# Substitutions in a minibinder against a phage gp6-like head-tail connector protein

The surface covered by the binder was largely helical, comprising a hydrophobic stretch, a neighbouring basic patch and the junction of a loop with a helix. It belonged to the phage gp6-like head-tail connector protein from Limosilactobacillus.

Target sequence: MADSDNSEAFSQISTQDMLDELNLDNTEENNKLMSDLIQDSALIIIHAVNNNLSASEVNSDKIFNRAVKALATQLYFDRTLSQGMSLGIQLMIDHLKGEYAEWPADQQN

Starting minibinder, 77 residues: SRREAKESYKTLKEWKKEILDGKEFSIFDLKDMLDYVEILIETGAFAEPSDPPEFVEEFLKLLEEFIEILKEQIKKQ

In silico complex, binder last:
Amino acid sequence: MADSDNSEAFSQISTQDMLDELNLDNTEENNKLMSDLIQDSALIIIHAVNNNLSASEVNSDKIFNRAVKALATQLYFDRTLSQGMSLGIQLMIDHLKGEYAEWPADQQN
Amino acid sequence: SRREAKESYKTLKEWKKEILDGKEFSIFDLKDMLDYVEILIETGAFAEPSDPPEFVEEFLKLLEEFIEILKEQIKKQ
Repeated sequence: MADSDNSEAFSQISTQDMLDELNLDNTEENNKLMSDLIQDSALIIIHAVNNNLSASEVNSDKIFNRAVKALATQLYFDRTLSQGMSLGIQLMIDHLKGEYAEWPADQQN
Repeated sequence: SRREAKESYKTLKEWKKEILDGKEFSIFDLKDMLDYVEILIETGAFAEPSDPPEFVEEFLKLLEEFIEILKEQIKKQ
């Protein structure tokens, strides 16, 4: 509990890695922009998957992190999502819905 | 889970057919489809212990074929 999710870090995506992949200069402005896009993307996906999810439940999930990275990239190029969220992201969200829906874990005991 | 695996198989098979039939997909769609297929292989999420071995083998074959098709389509853009 000492390393709780009070940091509100839902994903483990590196801002610097995103800037490098997008061939963007490491400036304070670009770091702020990308950090905001990553955070916005994580919240959009969580709200689409299960609005009650906490950071500790998802921040190490590889599919969740990939979806966040993909959406942040799309938002960087298309801030309004003018053609809707990409099909790959939608399928990743559908996958996550199945993983984090009310799974009957308490049914075993 | 099993329901997600069956839904993914159906959807990916349909996308592969549409691409081969000449349907245009945006670069975002293509790259994110590739990401999903690669992460399915990496995590093994396409297979459950209870799945018939034939289904698992068929799904893996689809994933590998679709990766190559997606890479070729991305190069064309």

All structures were modelled, and all effects on binding were predicted from those models rather than measured. Each mutant was built on and compared with the template, the best design at that point. Substitutions were made only in the binder.

## The face of binder helix 2

I39->V/E42->Q changed an isoleucine lying against target K62 and I63 and a glutamate salt-bridged to K62. Scoring the pair suggested poorer binding. No reliable binding mode emerged. Losing the charge pair was a plausible cost, although this mutant could not separate the substitutions.

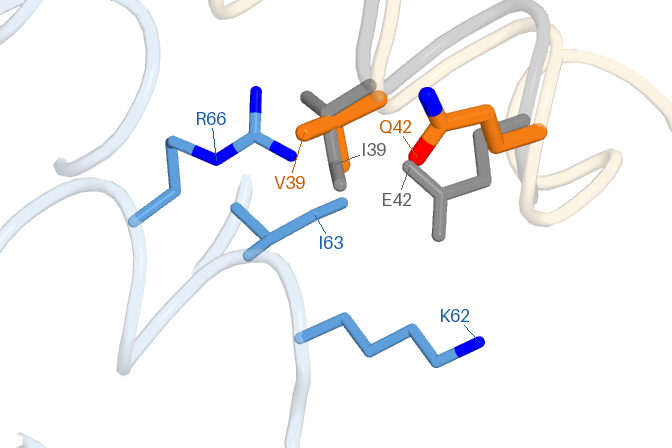
I39->V/E42->Q beside target K62, I63 and R66, with old side chains gray, new ones orange and target residues blue. These views use one predicted model apiece and draw its polar contacts as dashes; the discussion ignores those that don't recur across predictions.

D29->E/L40->R altered an aspartate hydrogen-bonded to the backbone of target L87 and a leucine that grazed target H95. Predicted affinity appeared lower. The binder could not be placed with confidence; the longer acid or the new positive charge may have been responsible.

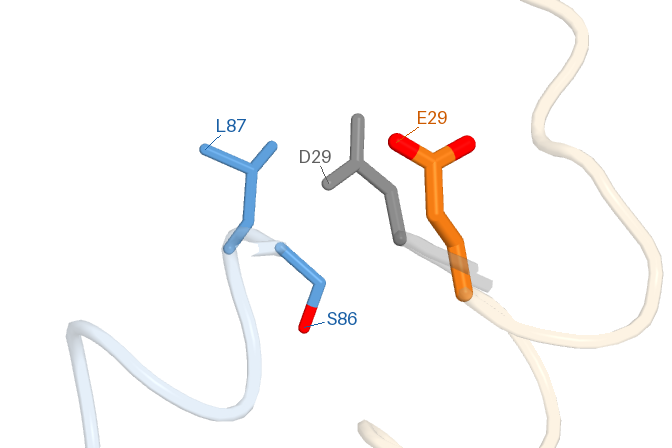
D29->E beside target S86 and L87.

I39->W/E42->W put tryptophans at the positions contacting target K62 and I63. Computationally, this looked like a far worse binder than the template. Its placement was uncertain, possibly because two bulky rings crowded the patch while removing a salt bridge.

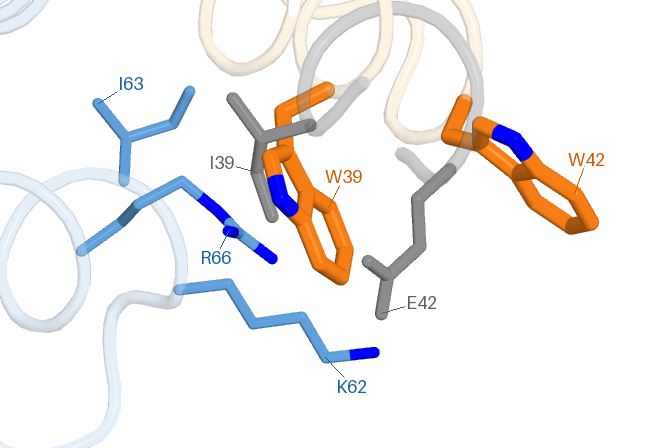
I39->W/E42->W with target K62, I63 and R66.

Y36->F removed the hydroxyl from a ring resting on target L91, M92 and H95. Scoring suggested essentially unchanged binding, and the starting design remained the template. Phenylalanine kept those partners and added target I63, implying that the ring mattered more than its hydroxyl.

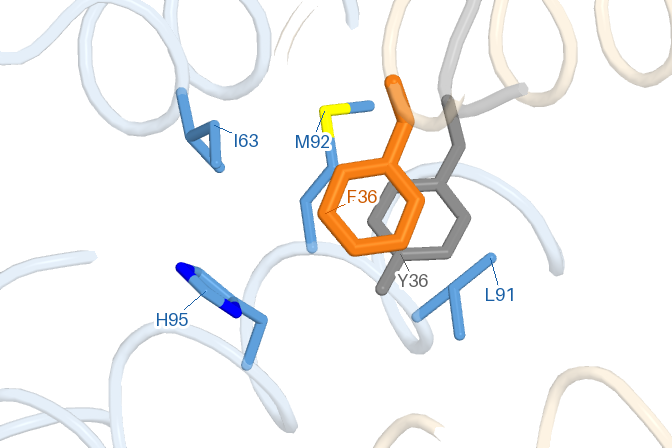
Y36->F among target I63, L91, M92 and H95.

## Contacts across binder helices 1 and 2

E4->M/I39->V replaced a helix 1 glutamate lying against target H95 and G98, along with the isoleucine on target K62 and I63. The pair seemed to leave predicted affinity much higher, and this mutant became the template. M4 additionally reached target D94, V39 kept both partners, and binder E42 gained a salt bridge to target R66. Methionine may have packed more readily than a carboxylate near the acidic D94.

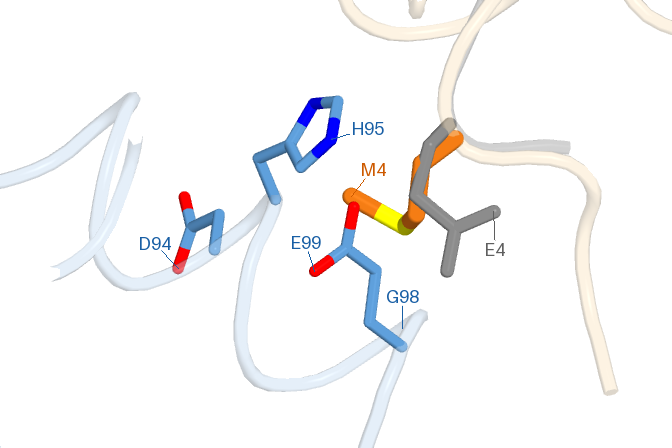
E4->M near target D94, H95, G98 and E99.

V39->I restored isoleucine where valine touched target K62 and I63. In the model, this looked like a worse binder than the template. Isoleucine met the same residues, but binder M4 lost target D94. Valine thus appeared to contribute in its own right, perhaps by letting the helices sit closer.

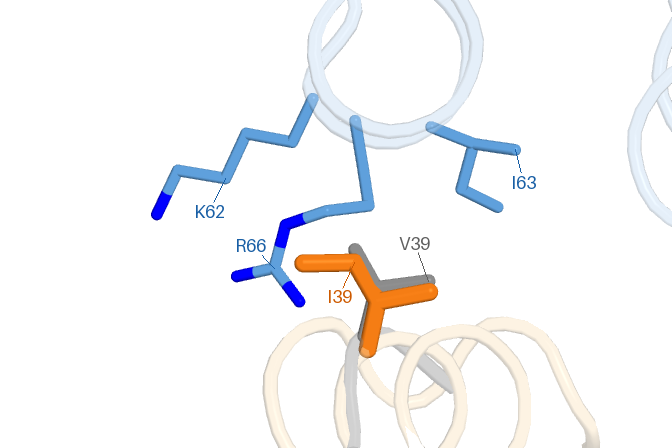
V39->I beside target K62, I63 and R66.

T11->I/W15->Q changed two helix 1 residues touching target L91, the tryptophan also covering target L87. Scoring suggested about the same binding. I11 only brushed L91 and Q15 retained just L87. Binder L12 also lost L91, but binder M33 gained it, which may have compensated.

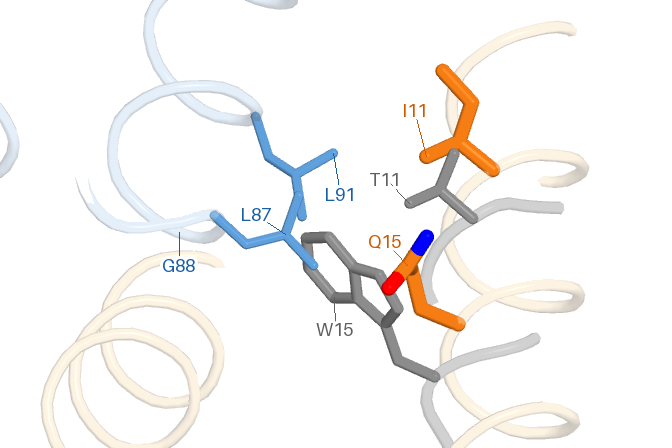
T11->I/W15->Q with target L87, G88 and L91.

D29->N neutralized the helix 2 aspartate bonded to the backbone of target L87. Computed affinity appeared much lower. The hydrogen bond survived, and binder F28 lost target Q74, a small change for so large an effect. A charged acceptor may have been preferred at the start of this target helix, where backbone NH groups are typically exposed.

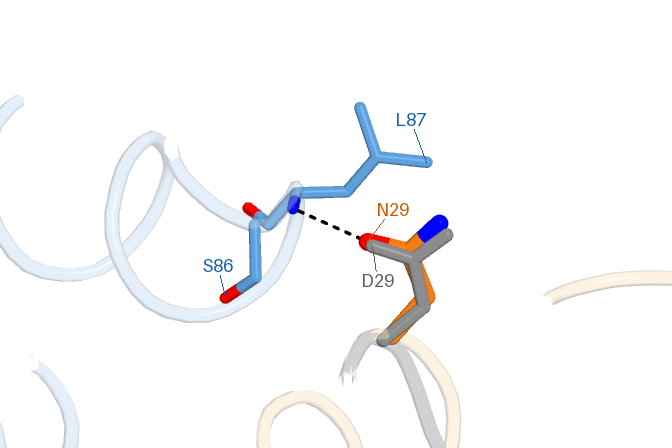
D29->N next to target S86 and L87.

L12->I/L40->R replaced one leucine resting on target L91 and another just reaching target H95. The modelled mutant looked far worse than the template and had no dependable pose. Both mutants containing R40 had fared poorly, casting suspicion on the arginine without isolating it.

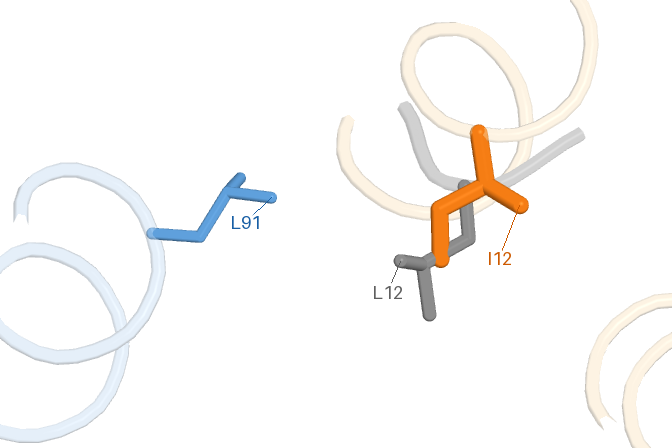
L12->I beside target L91.

M4->Y/F25->W enlarged the methionine on target D94, H95 and G98 and a loop phenylalanine on target L87. Scoring pointed to much poorer binding. W25 retained L87, whereas Y4 kept only G98, and binder Y36 lost a hydrogen bond that it made to H95 in the template. A rigid ring may have fitted position 4 badly, although W25 could also have contributed.

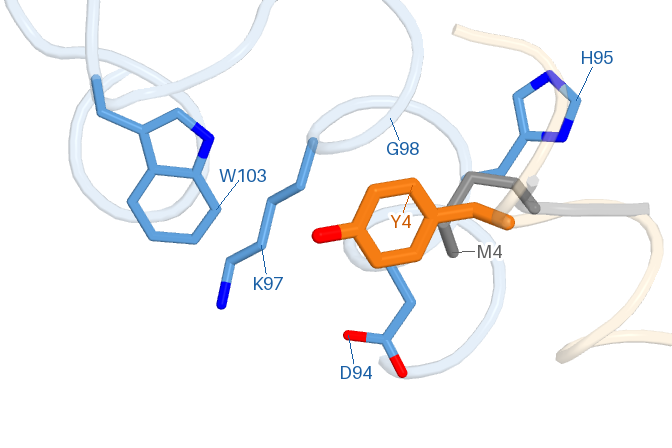
M4->Y among target D94, H95, K97, G98 and W103.

## Aromatic contacts and the periphery

F25->M/T43->S changed that loop phenylalanine and a helix 2 threonine touching target K62. Predicted affinity seemed to stay about where it was. S43 retained K62, M25 scarcely reached target L87, and binder M33 replaced T11 and L12 against target L91. Such repacking may have absorbed the changes.

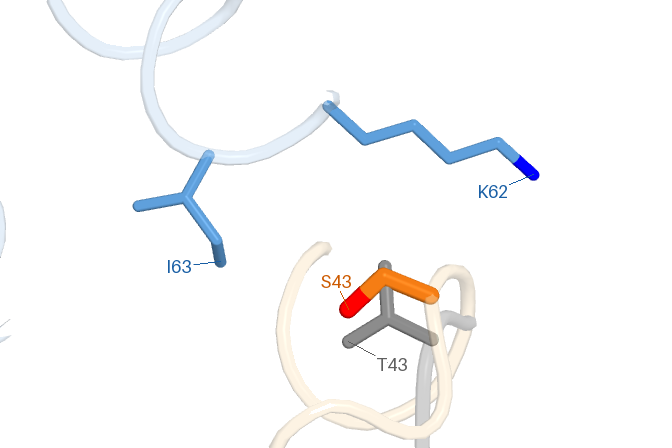
T43->S beside target K62 and I63.

M4->E/Y36->F altered the methionine on target D94, H95 and G98 and the tyrosine on target L91, M92 and H95. By prediction, this was a far worse binder than the template. E4 touched only G98, while F36 kept its packing without the hydrogen bond. Because Y36->F alone had been neutral in the starting design, glutamate was the likelier cause.

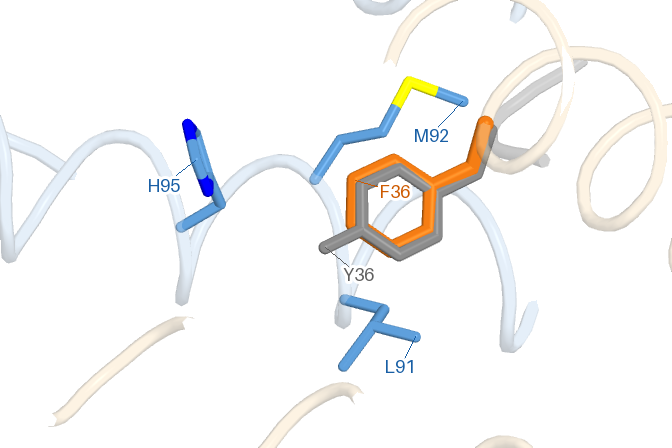
Y36->F with target L91, M92 and H95.

D35->E/Y36->A lengthened an aspartate salt-bridged to target R66 and removed the ring covering target L91, M92 and H95. Scoring suggested poorer binding. The binder shifted: E35 hardly met R66, A36 contacted target G88, L91 and M92, and binder F28 left target Q74 and F77. Loss of either the ring or the salt bridge could have unseated helix 2.

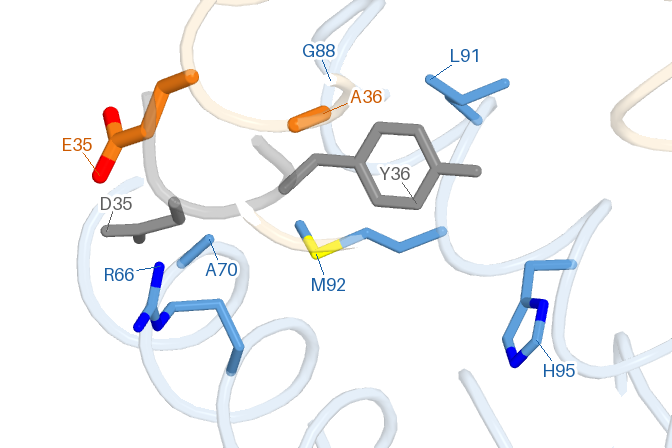
D35->E/Y36->A near target R66, G88, L91, M92 and H95.

A5->R/E68->P changed residues in helices 1 and 3, neither in consistent contact with the target. Computed affinity appeared higher, and the mutant became the template. The new residues made no persistent contact either; elsewhere, binder V39 gained target R66 and binder M4 lost target D94. The contacts did not explain the gain, and proline ordinarily destabilizes a helix.

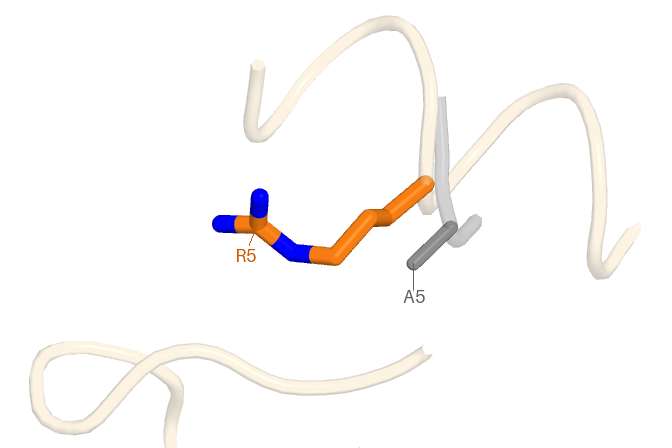
A5->R, with no target residue near enough to be drawn.

## The target segment from S86 to I89

D32->S shortened a helix 2 aspartate that hydrogen-bonded to target S86 and lay against target G88 and I89. The modelled mutant looked like a better binder than the template and replaced it. Serine kept the S86 bond and added one to the G88 backbone, while binder E38 gained a salt bridge to target R66. A small hydroxyl probably suited this close approach to the backbone.

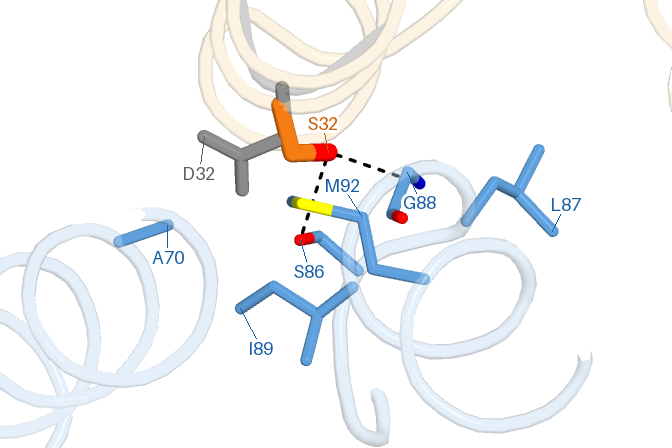
D32->S among target S86, L87, G88 and I89.

S8->I/D29->W replaced a helix 1 serine skimming target L91 and H95 and the aspartate bonded to target L87. Scoring suggested much poorer binding. I8 settled against L91 and H95, and W29 against target Q83, S86 and L87, but the L87 backbone bond and the bond from binder S32 to S86 disappeared. Added packing apparently could not replace them.

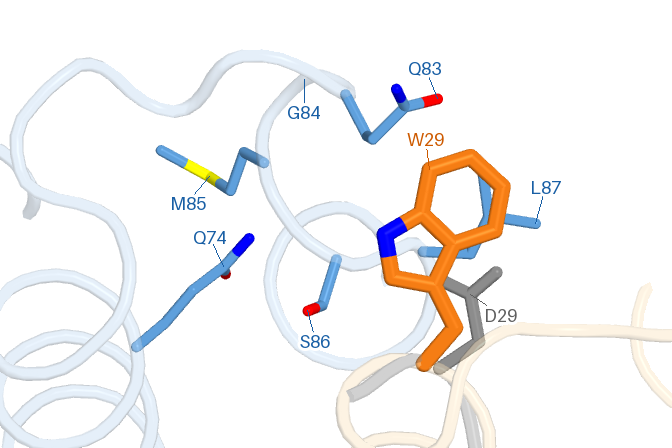
D29->W near target Q74, Q83, S86 and L87.

D29->F exchanged only the aspartate bonded to target L87. Predicted affinity appeared far lower. Phenylalanine rested on target S86 and L87, and the same two hydrogen bonds were lost, although the backbone of binder F28 gained one to S86. Together with the asparagine result, this implied a preference for a short carboxylate.

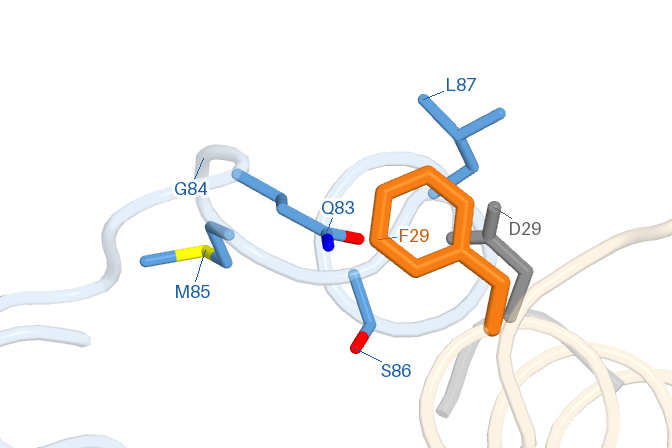
D29->F beside target Q83, M85, S86 and L87.

## The interface as a whole

The best design carried E4->M/A5->R/D32->S/I39->V/E68->P. It was predicted to bind far better than the starting design, with a confidently modelled interface.

Final sequence: SRRMRKESYKTLKEWKKEILDGKEFSIFDLKSMLDYVEVLIETGAFAEPSDPPEFVEEFLKLLEEFIPILKEQIKKQ

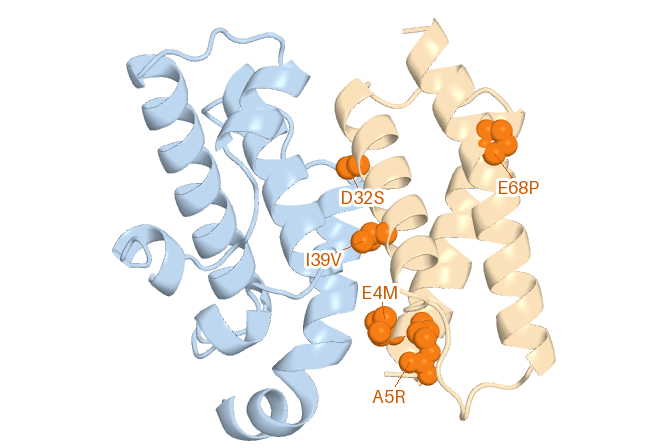
The final complex, with the target pale blue, the binder pale orange and side chains differing from the start as orange spheres.

The predictions favored aspartate at binder position 29 and serine at 32 to hydrogen-bond with target S86 to G88, methionine at 4 against target H95 and G98, and probably an aromatic ring at 36 over target L91 and M92. Near target K62, I63 and R66, they favored a compact valine at binder position 39, surrounded in the model by salt-bridging acids at 35, 38 and 42.

Binder positions 11, 15, 25 and 43 tolerated the replacements tried, while the benefit of R5 with P68 remained unexplained. The predictions argued most clearly against replacing binder D29. Less directly, through paired substitutions, they disfavored glutamate or tyrosine at 4, alanine at 36, arginine at 40, tryptophans at 39 and 42, and loss of the charge at 42.